Q: What is the target?

A: It is a TlpA family protein disulfide reductase from a Gammaproteobacteria bacterium.

Q: Where does the binder sit, given these sequences?

Target: MGVRKFGLLLLLLVSLPAWSSEPIDFSYPDLDGKQVRLSDYRGKWVVVNFWATWCPPCLQEMPDLDMFHTERSQKDAVVLGLNDEKLSADRLKSFLKDYDIGYPVLQVPRDETTVFGPVNVLPTTYLVSPEGKVVAAQKGLITADGISRFIAGHH

Starting binder: DEEIRIMKFIFQYIFEIFYKRYKEIKEEYEENPDDEEIEEIYEIFQYLFEMFQEMFREFMEFLRELQ

Predicted structure:
Amino acid sequence: MGVRKFGLLLLLLVSLPAWSSEPIDFSYPDLDGKQVRLSDYRGKWVVVNFWATWCPPCLQEMPDLDMFHTERSQKDAVVLGLNDEKLSADRLKSFLKDYDIGYPVLQVPRDETTVFGPVNVLPTTYLVSPEGKVVAAQKGLITADGISRFIAGHH
Amino acid sequence: DEEIRIMKFIFQYIFEIFYKRYKEIKEEYEENPDDEEIEEIYEIFQYLFEMFQEMFREFMEFLRELQ
Repeated sequence: MGVRKFGLLLLLLVSLPAWSSEPIDFSYPDLDGKQVRLSDYRGKWVVVNFWATWCPPCLQEMPDLDMFHTERSQKDAVVLGLNDEKLSADRLKSFLKDYDIGYPVLQVPRDETTVFGPVNVLPTTYLVSPEGKVVAAQKGLITADGISRFIAGHH
Repeated sequence: DEEIRIMKFIFQYIFEIFYKRYKEIKEEYEENPDDEEIEEIYEIFQYLFEMFQEMFREFMEFLRELQ
């Protein structure tokens, strides 16, 4: 009997990145220490962006993400930046101010695996539907136009 | 102080070179998802880039503590 992989076994082994899975949630502090929950944004698209201050391509995309957030946050979509660095909230605030970034950034413990599983490449961006389901992921640079096109085409 | 800033700049530049190569390999895989040789190359390079990125993070955090 040769090596055969059944679709059912593959589904179980790779179910962690299932984009049509159950709604997800998390709760992490923002830079003022307020717990922010993903479920607080039900009804809106949520762009969850994993980034770090040492990550040049992360910093390259952040102005575009900020523009997207500024344009959509009072309507139908928000950006949440997740950061696991050993930086104080005050130092991270100062960094974001210097880069003129206004979307919320949440501090995630470095040794904690989030509901998204391991994030081993930065930047990595997940798109979460208004129902709380992960519907897309992108390792590497992303653009506001790309996000907008995905949202417009999603049904 | 200036030496630390110069080292940070050099290592960030090296990171960008490595990231650019990773992106190119990833794009080739995405354009040819059924090609087993391209998939194997991408999987290997993905692993190597993940290890590099972790080492780079530790080094950049170390340099930040020196400032």

A: This 67-residue minibinder lays two helices across the target's W54, P56 and P57, its N120 to L122 loop, and its K139 to L141 segment, with E85 and R110 at one edge. Every structure and effect described here comes from computational prediction of the interface, not from measurement. Each variant is built on the running best and compared with it.

Q: What does Y19H do? In the binder's first helix, Y19 touches target P57, G140 and L141 and hydrogen bonds to the L141 backbone.

A: It is predicted to be neutral, so the starting design stays. Histidine touches the same residues without the hydrogen bond, while binder Q53 gains one to the target's N120 backbone. A smaller ring seems sufficient here.

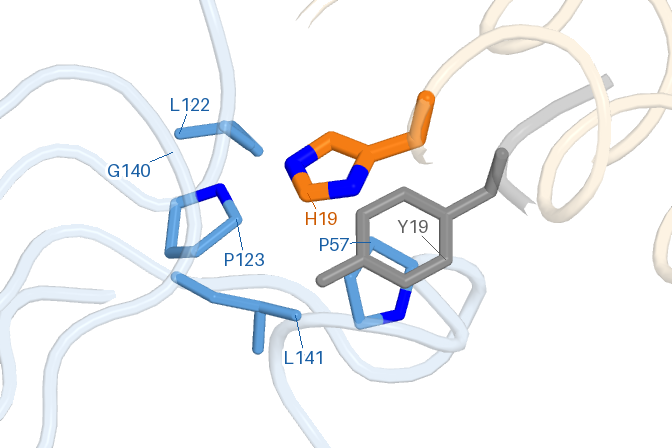
Y19H beside target P57, G140 and L141, with the old side chain gray, the new one orange and target residues blue. Throughout, dashed lines are the polar contacts of just the one model drawn; only those that persist from model to model count as bonds in the text.

Q: What about F15L with R64G? F15 rests against target W54, P56 and P57. R64, in the second helix, hydrogen bonds to target T53, pairs with E85 and touches L87.

A: Predicted affinity decreases, and the binder can no longer be placed reliably. Losing an aromatic ring or a salt bridge could each explain it, and the edits cannot be separated.

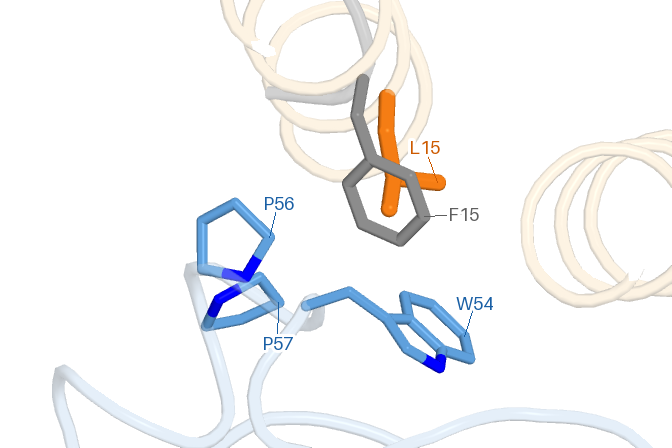
F15L with target W54, P56 and P57.

Q: And E50S, where the glutamate lies against target N120 and V121?

A: It is predicted to be harmless, but is not kept. Serine retains only the N120 contact, and binder Q46 gains a hydrogen bond to target K139. The long acidic side chain appears dispensable.

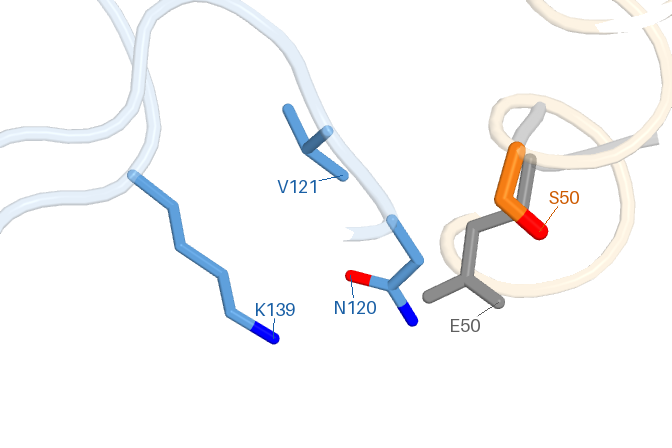
E50S near target N120, V121 and K139.

Q: Binder F56 leans on target W54. How does F56Y fare?

A: Predicted affinity is essentially unchanged, and the edit is dropped. Tyrosine still meets W54, probably because the ring is preserved. Elsewhere, binder F15 loses that tryptophan and binder E54 pairs with target R110.

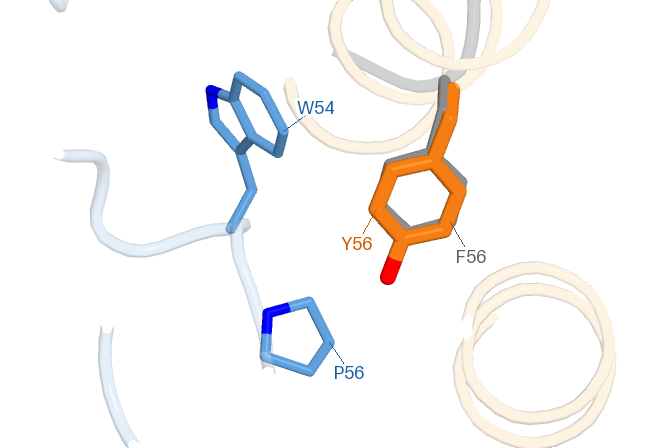
F56Y beside target W54 and P56.

Q: What happens with Y22R and R57L? Y22 grazes target V121 and K139, while R57 lies against target W54 and R110, despite sharing the latter's charge.

A: The pair is predicted to be strongly deleterious, leaving no dependable binding arrangement. Leucine may cover W54 less well, or the new arginine may repel K139. Neither edit can be blamed individually.

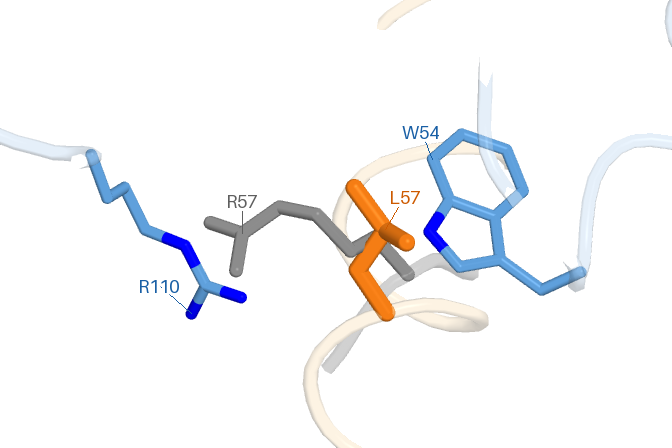
R57L laid onto the earlier design's pose, with target W54 and R110.

Q: And Q12L with E61Y? Q12 only brushes target W54 and P56, and E61 forms a salt bridge with target R110.

A: This variant underperforms in silico, and its placement is uncertain. Removing the charge opposite R110 is a plausible cause, though Q12L may contribute.

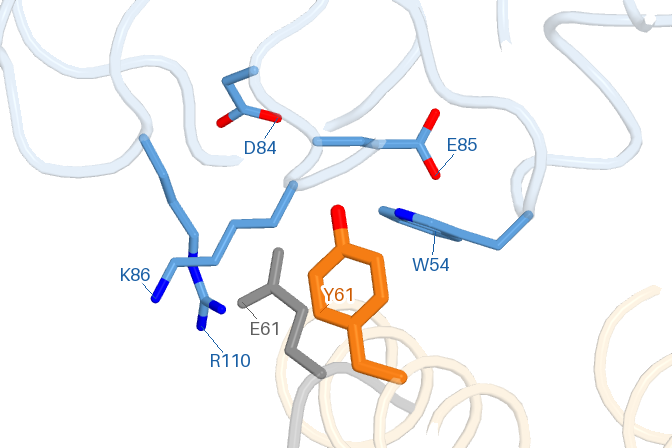
E61Y with target W54, E85 and R110.

Q: Binder E16 sits against target P56. What does E16I do?

A: Predicted affinity increases, making this the running best. Isoleucine keeps the P56 contact, and binder R64 now touches target R91. A hydrocarbon side chain probably suits the nonpolar proline ring better than a carboxylate, which is costly to shield from water.

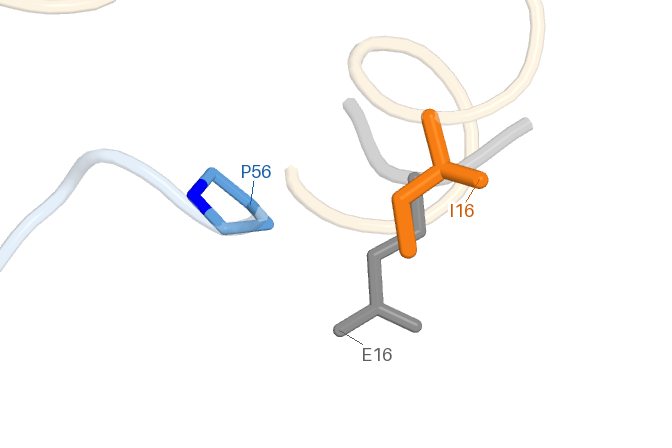
E16I against target P56.

Q: What about Y19H together with K26Q? Y19 touches target P57 and L141 and bonds to the L141 backbone, while K26 lies against target K139.

A: The combination outperforms the running best in silico, and both edits are carried forward. H19 keeps those contacts and adds G140. Q26 hydrogen bonds to target Q138 and the K139 backbone, and binder K23 gains contacts with G140 and L141.

Since Y19H alone was predicted to be neutral earlier, removing a positive charge beside K139 is an appealing explanation, but K26Q is not tested alone.

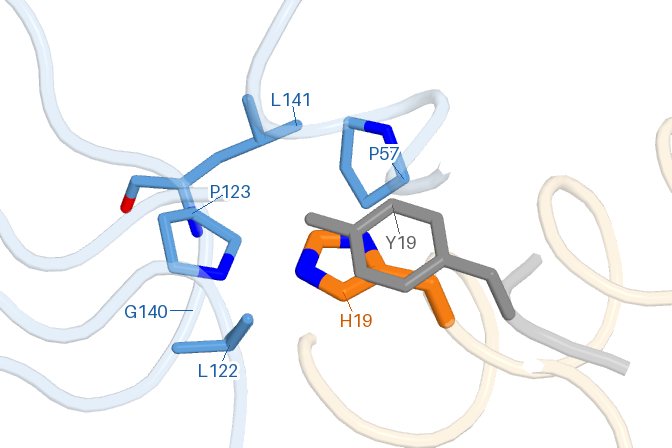
Y19H with target P57, G140 and L141.

Q: How do K23M and M60K fare together? K23 touches target G140 and hydrogen bonds to the backbone of K139 and L141. M60 rests on target W54.

A: Predicted affinity decreases sharply, and no reliable complex emerges. The pair removes backbone hydrogen bonds and puts a charge beside the tryptophan, so either edit could be responsible.

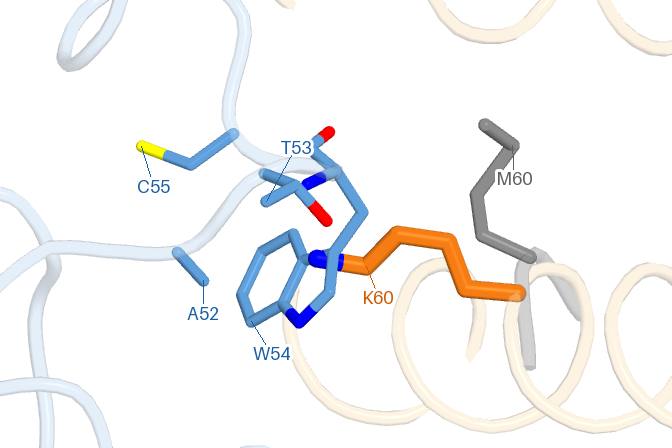
M60K laid onto the earlier design's pose, near target T53, W54 and C55.

Q: And K23M alone, replacing that same hydrogen-bonding lysine?

A: It is predicted to be beneficial and joins the running best. Methionine lies against target G140 and L141, although binder Q26 loses its bond to Q138. Nonpolar contact seems worth more here than lysine's hydrogen bonds. This also points to M60K as the problem in the previous pair.

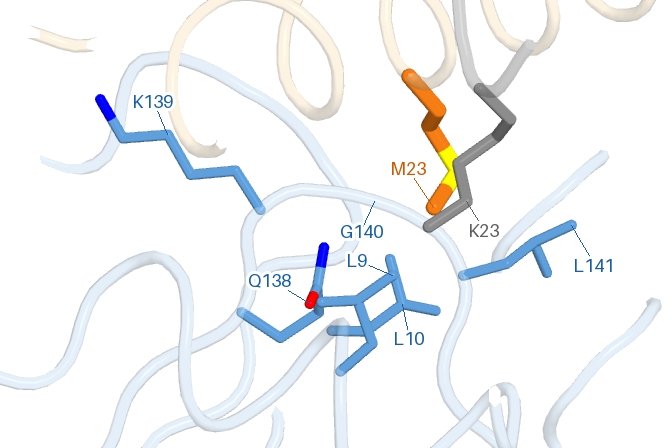
K23M beside target K139, G140 and L141.

Q: Binder Q26 now hydrogen bonds to the target's K139 backbone. What does Q26D do?

A: The edit is predicted to be neutral, so glutamine stays. Aspartate forms a salt bridge with K139, and binder Y42 also bonds to that lysine. However, binder H19 gives up target G140 and L141 and bonds to the L122 backbone instead. The gains and losses may cancel.

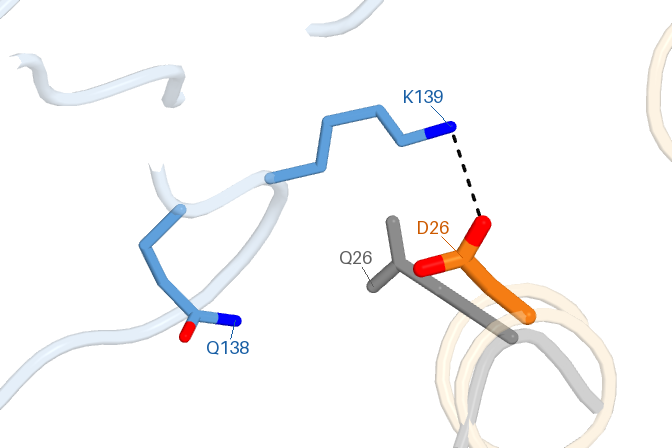
Q26D with target Q138 and K139.

Q: What about F56I, where the phenylalanine now touches target W54 and P56?

A: It is predicted to be harmful. Isoleucine hardly reaches W54 and loses P56, and new contacts elsewhere apparently fail to compensate. With tyrosine tolerated earlier, this position seems to need the reach and flat face of an aromatic ring.

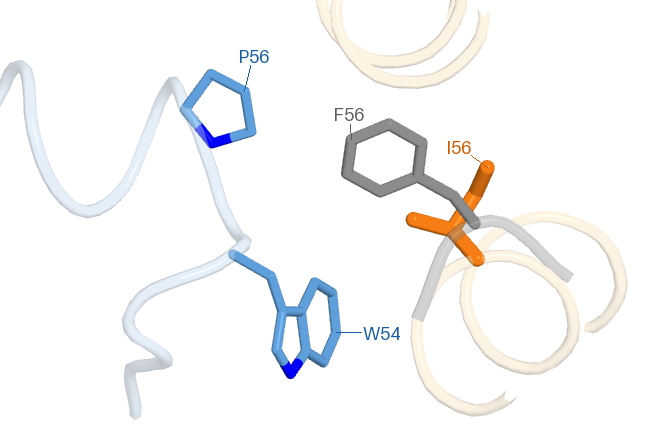
F56I near target W54 and P56.

Q: What comes of Q46E with F49Y, both in the second helix? Q46 makes only glancing contact with target K139, and F49 sits against target V121.

A: Predicted affinity increases, and both edits enter the running best. E46 forms a salt bridge with K139 and touches V121. Y49 keeps V121 and adds a hydrogen bond to the target's L122 backbone. Binder Y22 also settles against K139, and Q26 regains target Q138. Each edit supplies a plausible polar partner, so their shares of the gain are unknown.

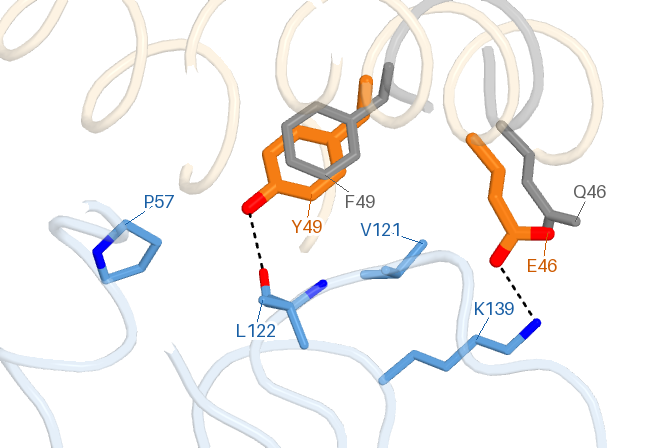
F49Y and Q46E with target V121, L122 and K139.

Q: How does E61R fare, given the glutamate's salt bridge to target R110?

A: It underperforms in silico. R61 finds no lasting contact with the target, and although binder E54 pairs with R110 instead, that seems not to make up the loss. Like the variant containing E61Y, this suggests a preference for negative charge here.

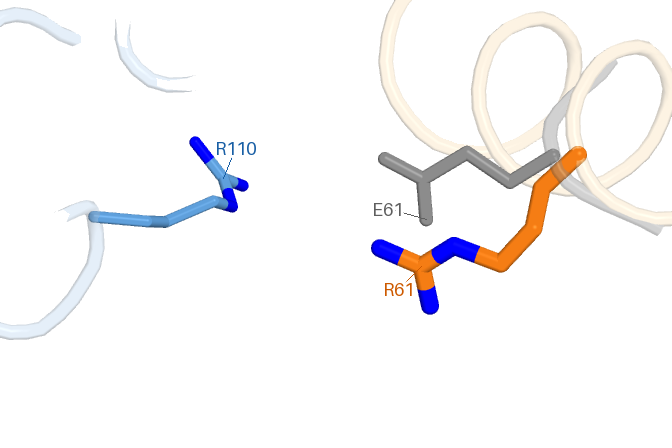
E61R with target R110.

Q: And E30R with M60K? E30 has no consistent contact with the target, and M60 lies on target W54.

A: Together they are predicted to be deleterious. R30 hydrogen bonds to target Q138 and K60 still touches W54, so the contacts alone do not explain the drop. Lysine's charge beside the tryptophan is the likelier cause, since both variants containing M60K fare worse, though E30R may contribute.

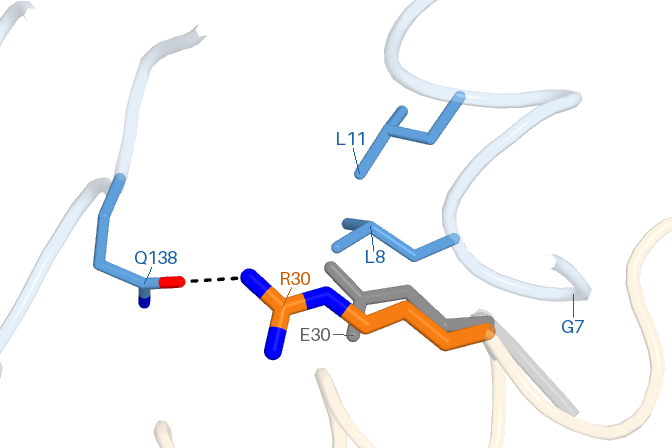
E30R near target Q138, with the old binder laid onto the new pose.

Q: Binder R57 lies along target W54, close to the like charge of R110. What does R57V do?

A: Predicted affinity decreases steeply, and the binder's position becomes uncertain. Arginine's long chain and flat, charged tip may cover the tryptophan in a way valine cannot, outweighing any repulsion. The earlier loss with the pair containing R57L fits that reading.

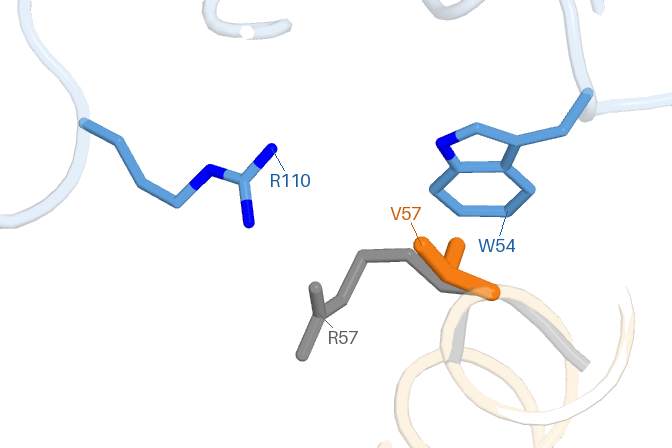
R57V laid onto the earlier design's pose, with target W54 and R110.

Q: What about F15V, where the ring spans target W54, P56 and P57?

A: It is predicted to be harmful. Valine reaches only P56, and binder E46 and Q53 lose contact with target V121, with Q53 also losing its bond to the N120 backbone. The large ring probably helps seat both helices, consistent with the loss for the pair containing F15L.

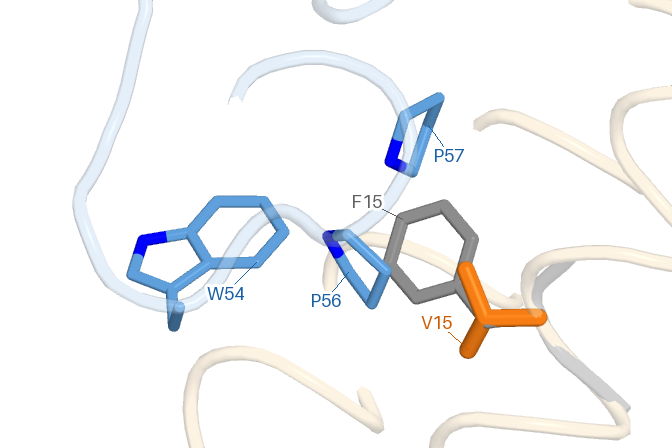
F15V with target W54, P56 and P57.

Q: Which design is best overall?

A: It is the one carrying E16I, Y19H, K23M, K26Q, Q46E and F49Y. It far outperforms the start in silico, with a confidently predicted interface.

Final binder: DEEIRIMKFIFQYIFIIFHKRYMEIQEEYEENPDDEEIEEIYEIFEYLYEMFQEMFREFMEFLRELQ

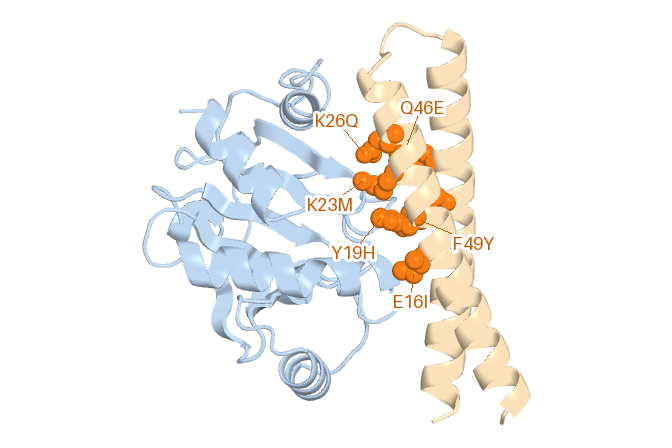
The whole final complex, with the target pale blue, the binder pale orange and side chains that differ from the start as orange spheres.

Q: What does this target want from a binder?

A: The predictions favor generous coverage of target W54 and the nearby prolines, with aromatic rings at binder positions 15 and 56, arginine at 57, methionine at 60 and a nonpolar residue such as isoleucine at 16. Along target G140 and L141, they favor methionine at 23 and accept histidine or tyrosine at 19.

Around these, the preferred design has glutamates at 46 and 61 facing target K139 and R110, and R64 facing target E85. Binder Q26, Y49 and Q53 hydrogen bond to the target's backbone. Some of these residues are tested only in pairs, and Q53 not at all, whereas position 50 tolerates serine.

The predictions disfavor short, branched side chains at 15, 56 and 57, a positive charge at 61, and probably lysine at 60.